Q: The target is the addiction module toxin RelE from Actinomycetes: MSGERYAIEIEPEVRLWLENIPARHYVVAEQKVDRLAENATTLGEPYTRHLGGKLRELRFDLDGNAQRITYWIASGRRIVLLTVFRKTRMRETAEVERAHAAQAACEARHEPAAEHTVYSRDIKEEPR

The starting nanobody, numbered sequentially, is: QVQLQESGGGLVQAGGSLRLSCAASGSIFRIYVMGWYRQAPGKEREFVAGIRRNGRTKYADSVKGRFTISRDNDTVYLQMNSLKPEDTAVYYCAALAEDYSGGGGLDPYWGQGTQVTVSS

Modelled complex:
């Protein structure tokens, strides 16, 4: 497979989360986002799920917590990461509604979400 | 869950000062990071300043030397000095926190925003 990677754009909420979670969690999250970027159109359940409209979610576990990052695939081979939440039964509906609003606002802005197509956090000197 | 409430915004002349406050309430077990973002109309929300649980601070280059973030328990403050028209925006409080259930997961929370307008 050659040249199939999608560009990753990261909304402020997801950036806040990625910059500040423990290094061990960052490594896992980075791996999952990279896999999505490499396989944007083919990566399906259980790793991703369609949430309606243009909205999708990336699914993974962090220390036993079901983690979700919502995203959409924008024109020009771009994946935009919108919101992040820990899945619980009580939060799912509200988080999906919030993510739909984030997707709509993102699309309406007509600008790329960020210039961070190659986001990387240097964790060599961070506590584990 | 966790709610963030901003206050202290308003209209001020260039060169003036404002102090923003943000109080976190609700089912809070631990707040790891609190900070401020801002958003001008039609633009992406951008980082302004943050303060971690250990007291470490971080600032956007555009505000270094003019803005000071501080924290007292679950309240964060942003002292904004030498304000410029380009600082005009809605300022949002942000937090990365673990809720009372204590599951070890960190979630982002946002306030509803407070308007800061700097007139020339």
């Amino acid at each position: 497979m050659s040249g199939e990677r999608y560009a990753i754009e990261i909304e402020p909420e997801v950036r806040l989360w990625l910059e500040n979670i423990p290094a061990r969690h960052y490594v896992v999250a980075e791996q999952k986002v990279d896999r999505l970027a490499e396989n944007a159109t083919t990566l399906g359940e259980p790793y991703t799920r369609h949430l309606g409209g243009k909205l999708r979610e990336l699914r993974f576990d962090l220390d036993g917590n079901a983690q979700r990052i919502t995203y959409w695939i924008a024109s020009g081979r771009r994946i935009v990461l919108l919101t992040v939440f820990r899945k619980t039964r009580m939060r799912e509906t509200a988080e999906v509604e919030r993510a739909h609003a984030a997707q709509a606002a993102c699309e309406a802005r007509h600008e790329p979400a960020a210039e961070h197509t190659v986001y990387s956090r240097d964790i060599k000197e961070e506590p584990r | 869950q966790v709610q963030l409430q901003e206050s202290g915004g308003g209209l001020v002349q260039a060169g003036g000062s404002l102090r923003l406050s943000c109080a976190a309430s609700g089912s809070i077990f631990r707040i790891y990071v609190m900070g401020w973002y801002r958003q001008a109309p039609g633009k992406e929300r951008e980082f302004v300043a943050g303060i971690r649980r250990n007291g470490r601070t971080k600032y956007a280059d555009s505000v270094k030397g003019r803005f000071t973030i501080s924290r007292d328990n679950d309240t964060v403050y942003l002292q904004m000095n030498s304000l410029k028209p380009e600082d005009t925006a809605v300022y949002y409080c942000a937090a990365l926190a673990e809720d009372y259930s204590g599951g070890g997961g960190l979630d982002p929370y946002w306030g509803q925003g407070t308007q800061v307008t700097v007139s020339s």

A: All structures and outcomes here are computed, with each substitution's effect inferred from a predicted interface rather than measured.

Q: What does L106V do in the binder's CDR3?

A: It ranks far worse. L106 packs against target I21 and makes a backbone hydrogen bond to W17, but the mutant has no reliable pose. Valine may be too short here.

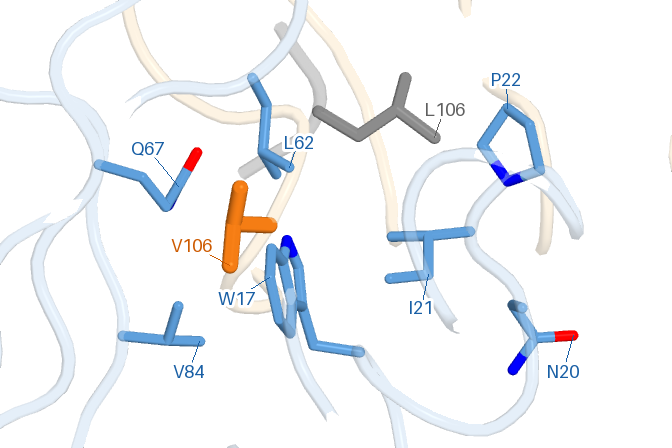
L106V overlaid on the earlier pose near W17 and I21, with the old side chain gray, the new orange and target residues blue. Here and below, any dashes link polar atoms that lie close in one sampled model; the text goes by what most predictions agree on, which may be fewer bonds.

Q: And R52K/L106I, in CDR2 and CDR3?

A: The pair is expected to help and becomes the best design so far. K52 gives up arginine's hydrogen bonds to target E19 and N20. I106 keeps the backbone bond to W17 and packs on target P22 instead of I21. Binder Y32 also meets P22, while binder R45 leaves P12. Nonpolar packing around P22 may explain the gain, but neither substitution is tested alone.

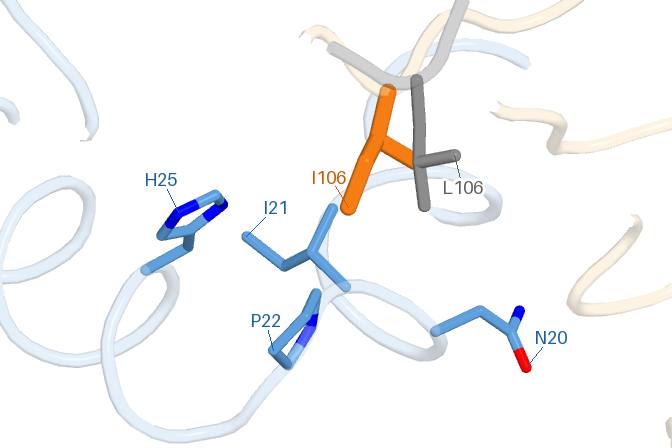
L106I beside target I21 and P22.

Q: Building on that, what about D107W/P108I in CDR3?

A: This ranks much worse, with no dependable pose. D107 forms salt bridges with target R86 and R91, and P108 rests against E13 and V84. Losing the charge, proline's rigidity or both could be responsible.

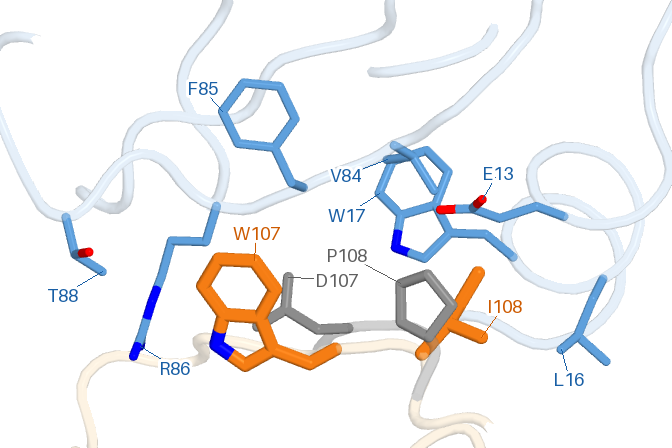
D107W/P108I near target E13, V84 and R86.

Q: How does G103L/G105K fare in the same loop?

A: Far worse, and its placement is uncertain. G103's backbone hydrogen-bonds to target N65, while G105 grazes N65 and R86. Side chains may restrict a turn that relies on glycine.

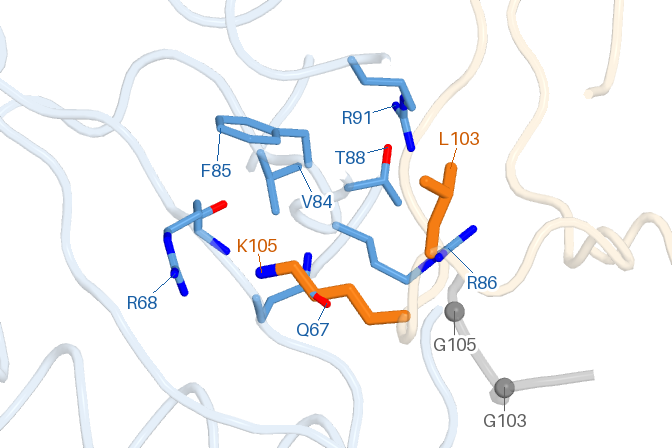
G103L/G105K overlaid on the earlier pose near target R86 and R91.

Q: What about V33H/G104Y, in CDR1 and CDR3?

A: They are expected to hurt badly. V33 packs on target N20, and G104 only brushes H25 and N65. Either new ring might crowd the interface, but no convincing pose emerges to show which.

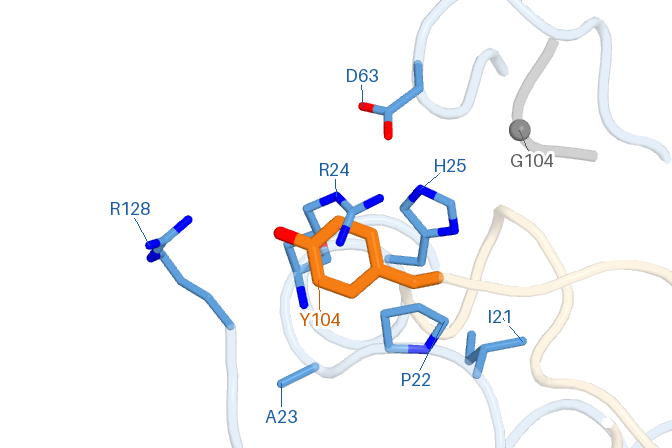
G104Y overlaid on the earlier pose near target P22 and H25.

Q: Suppose CDR1 changes and 106 returns to leucine, in Y32L/I106L?

A: The mutant ranks far worse. Both positions lose their packing on target P22: L32 just grazes N20, and L106 turns to H25 and L62, keeping its backbone bond to W17. That fits a role for P22, without separating the substitutions.

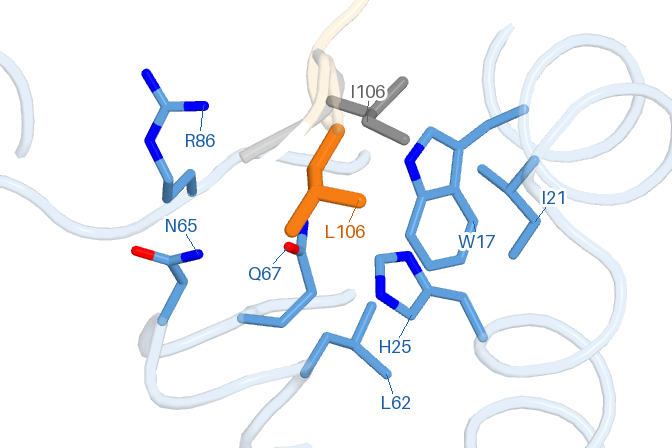
I106L near target W17, H25 and L62.

Q: What does D107E do?

A: It ranks better and joins R52K/L106I in the best design so far. Glutamate keeps the salt bridge to target R91 and the hydrogen bond to R86's backbone, and trades the R86 salt bridge for packing against that residue. Its extra methylene plausibly lets it lie along one arginine while reaching the other.

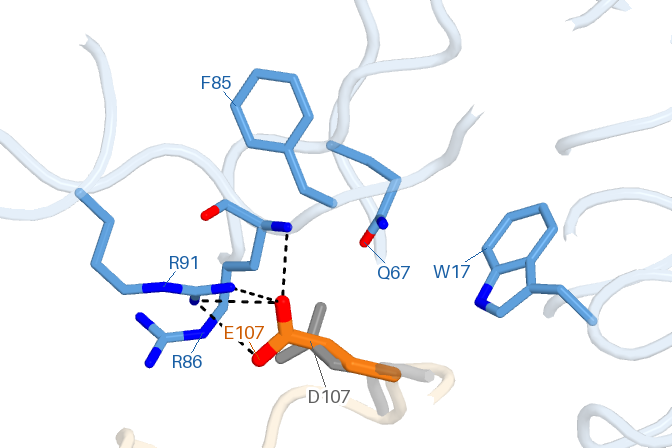
D107E beside target R86 and R91.

Q: From there, V33L/L96V, in CDR1 and CDR3?

A: A large drop in rank follows. V33 packs on target N20, and L96 on W17, N20 and I21. In the mutant the binder shifts, with V96 against target V27 and Q31 and L33 skimming V27. The original patch seems sensitive to side-chain shape.

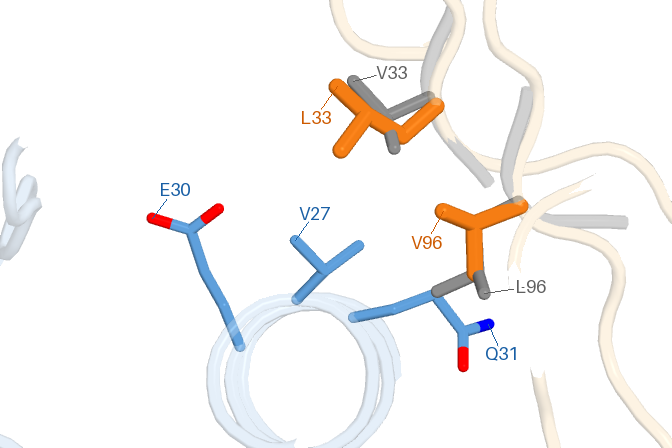
V33L/L96V near target V27 and Q31, with the old binder overlaid on the new pose.

Q: And G105E/E107N, which moves the acid along CDR3?

A: That is expected to hurt greatly, and no trustworthy pose remains. Asparagine cannot replace E107's salt bridge to target R91, and glutamate may not fit where G105 skirts N65 and R86.

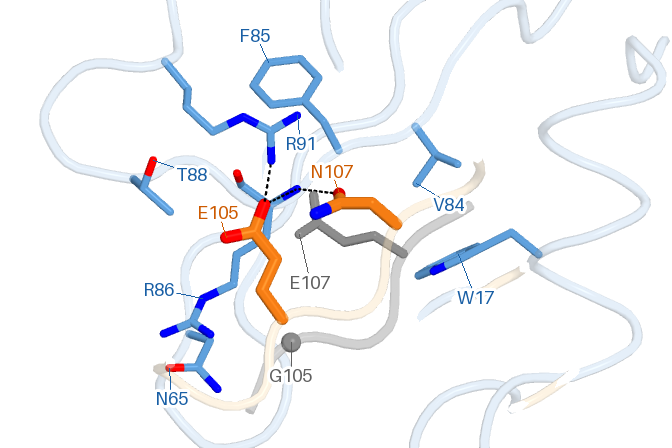
G105E/E107N near target N65, R86 and R91.

Q: What about G105R alone?

A: It ranks far worse, without a settled pose. G105 hardly contacts the target, so its value may lie in its small size or flexibility. Arginine also brings positive charge near target R86, though repulsion could not account for the glutamate mutant.

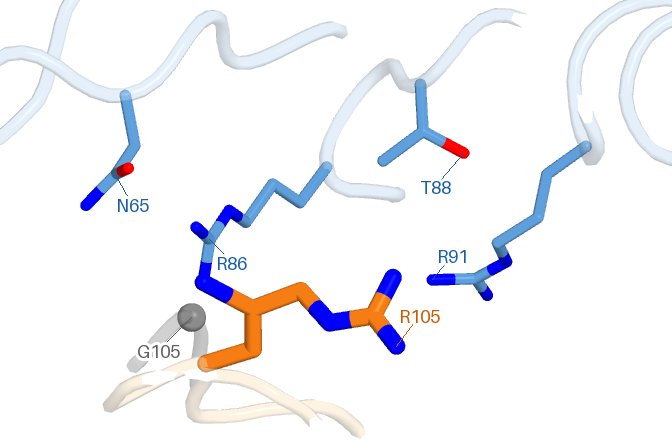
G105R near target N65 and R86.

Q: How does L96N compare?

A: Much worse. L96 nestles against target W17, N20 and I21, whereas the mutant cannot be placed reliably. Asparagine is similar in size but polar, probably a poor match for the tryptophan and isoleucine.

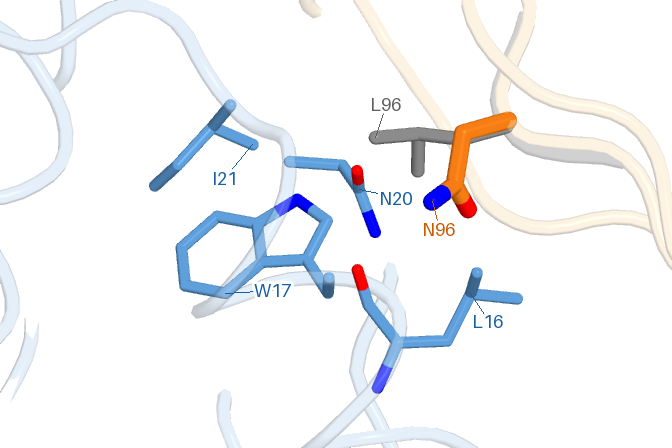
L96N overlaid on the earlier pose near target W17, N20 and I21.

Q: What happens with A95I/G102T in CDR3?

A: The pair ranks far worse and lacks a credible pose. A95 lightly touches target L16, and G102's backbone hydrogen-bonds to R86. Branched side chains could strain the loop at either site.

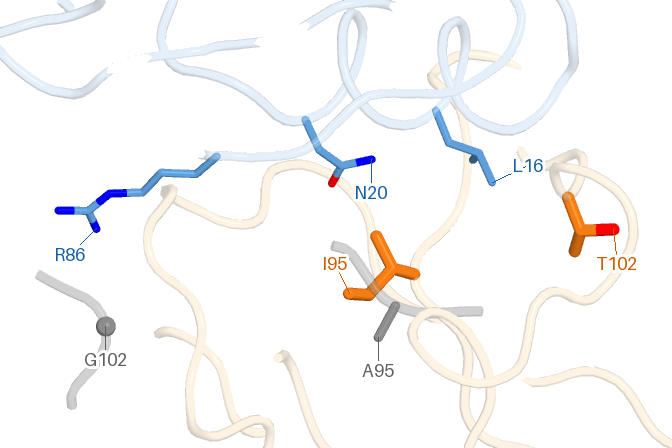
A95I/G102T near target L16 and R86.

Q: And the charged pair G102R/G103D?

A: It is expected to hurt considerably. D103 takes over the backbone bond to target R86, but R102 sits close to target R91, where like charges probably repel. Binder E107 also stops packing on R86, and framework W110 loses a hydrogen bond to target E13.

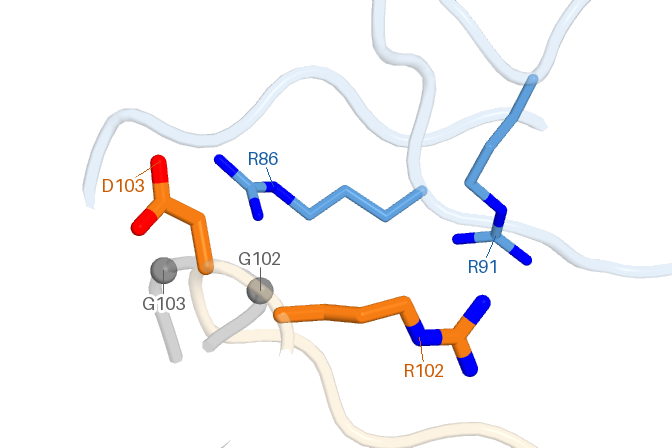
G102R/G103D beside target R86 and R91.

Q: What of K58G/G102L, in CDR2 and CDR3?

A: This ranks worse. G58 loses lysine's faint contact with target E19, while L102 keeps the backbone bond to R86 and adds packing on R91. These contacts do not explain the decline.

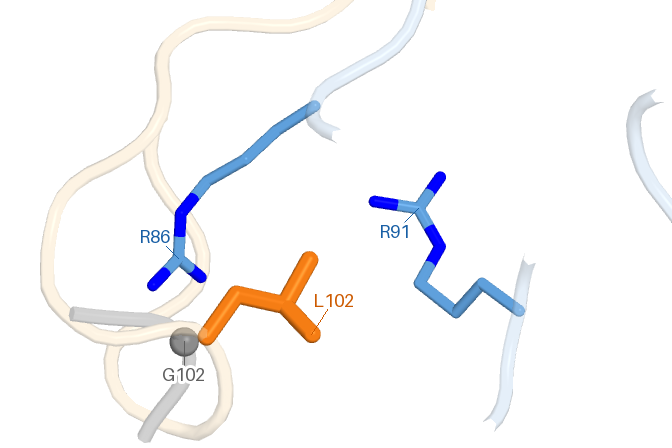
G102L beside target R86 and R91.

Q: How about L96I/G105L?

A: The mutant ranks far worse, with its pose unresolved. Isoleucine branches closer to the backbone than leucine and may fit target W17, N20 and I21 poorly, but replacing G105 could be enough by itself.

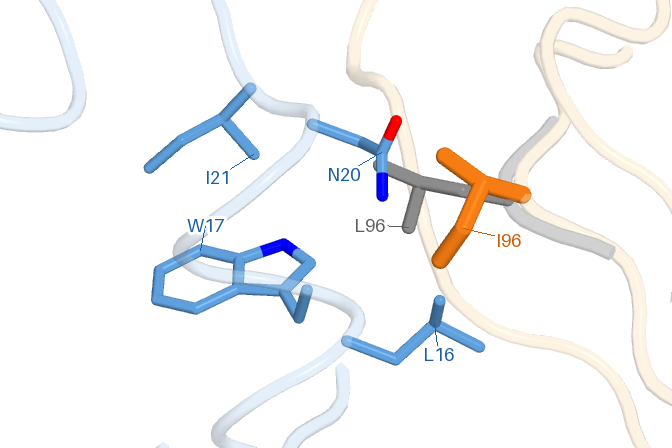
L96I near target W17, N20 and I21.

Q: And an aromatic residue there, L96Y?

A: A large loss is expected, again without a reliable pose. Tyrosine may be too bulky for the space beside target W17 and I21. Taken together, the substitutions at 96 suggest that both shape and nonpolar character matter.

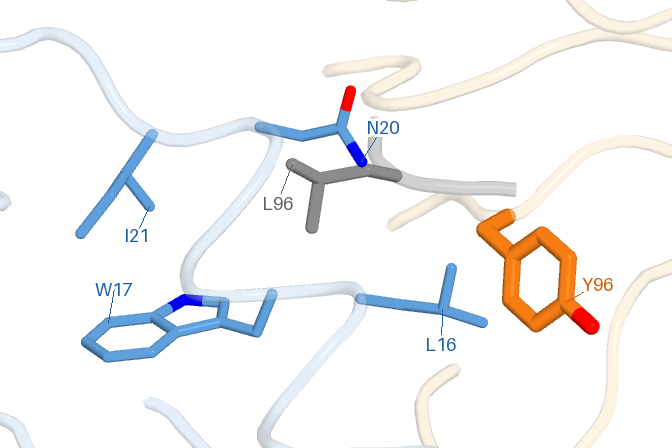
L96Y near target W17, N20 and I21.

Q: What does I106P do?

A: It ranks much worse, and the binder has no clear placement. I106 packs on target P22 and bonds to W17 through its backbone. Proline lacks a backbone NH, constrains the loop and, like valine, has less reach, any of which could matter.

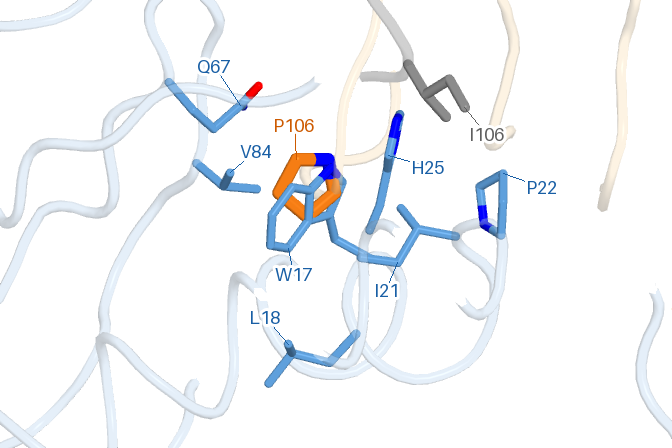
I106P overlaid on the earlier pose near target W17 and P22.

Q: And G102L/G104F?

A: The pair is expected to hurt. L102 again bonds to target R86 and packs on R91, but F104 finds no consistent contact. Binder R45 regains target P12, while E107 loses its hydrogen bond to R86's backbone, which may outweigh the added packing.

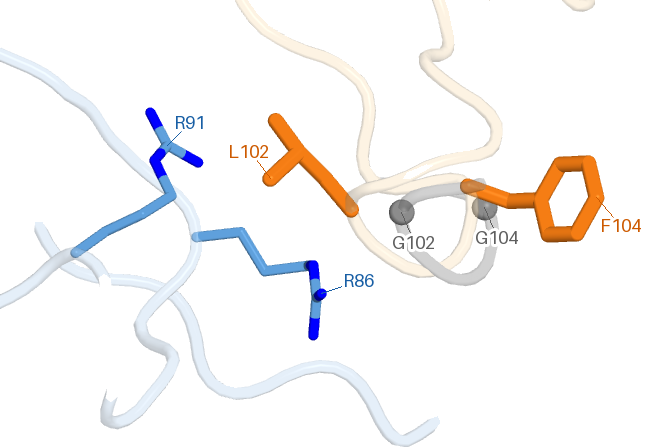
G102L/G104F near target R86 and R91.

Q: Which design is best overall?

A: The one carrying R52K/L106I/D107E. It ranks far better than the start, and its predicted interface is moderately confident: QVQLQESGGGLVQAGGSLRLSCAASGSIFRIYVMGWYRQAPGKEREFVAGIKRNGRTKYADSVKGRFTISRDNDTVYLQMNSLKPEDTAVYYCAALAEDYSGGGGIEPYWGQGTQVTVSS

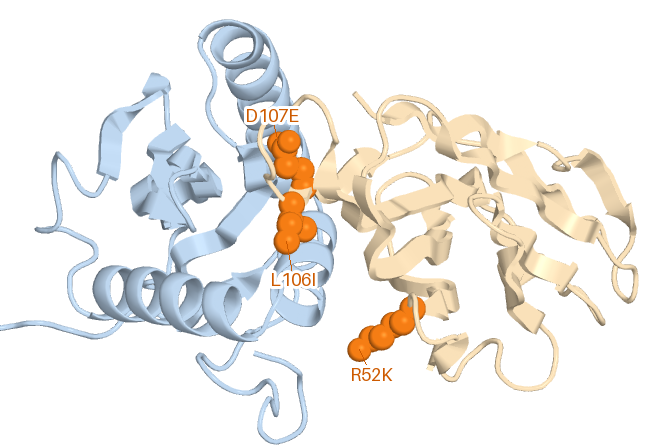
The final complex, with the target pale blue, the binder pale orange and the side chains changed by R52K/L106I/D107E as orange spheres.

Q: What does this target want from a binder?

A: The predictions favor nonpolar packing on the target's W17 to P22 stretch, together with an acid for its arginines. That means leucine at binder 96, isoleucine at 106 (introduced together with K52), and glutamate at 107 against target R86 and R91.

Binder V33 on target N20, P108 on E13 and V84, and framework Y37, E44 and W110 around P12 and E13 complete the modelled interface, though none is varied alone.

The predictions also favor keeping the glycines from 102 to 105, with G102's backbone bonding to target R86; the evidence is clearest at 105, the only one changed by itself. They weigh against polar or aromatic residues at 96, valine or proline at 106 and, less certainly, removing the acid at 107 or placing positive charge beside target R91.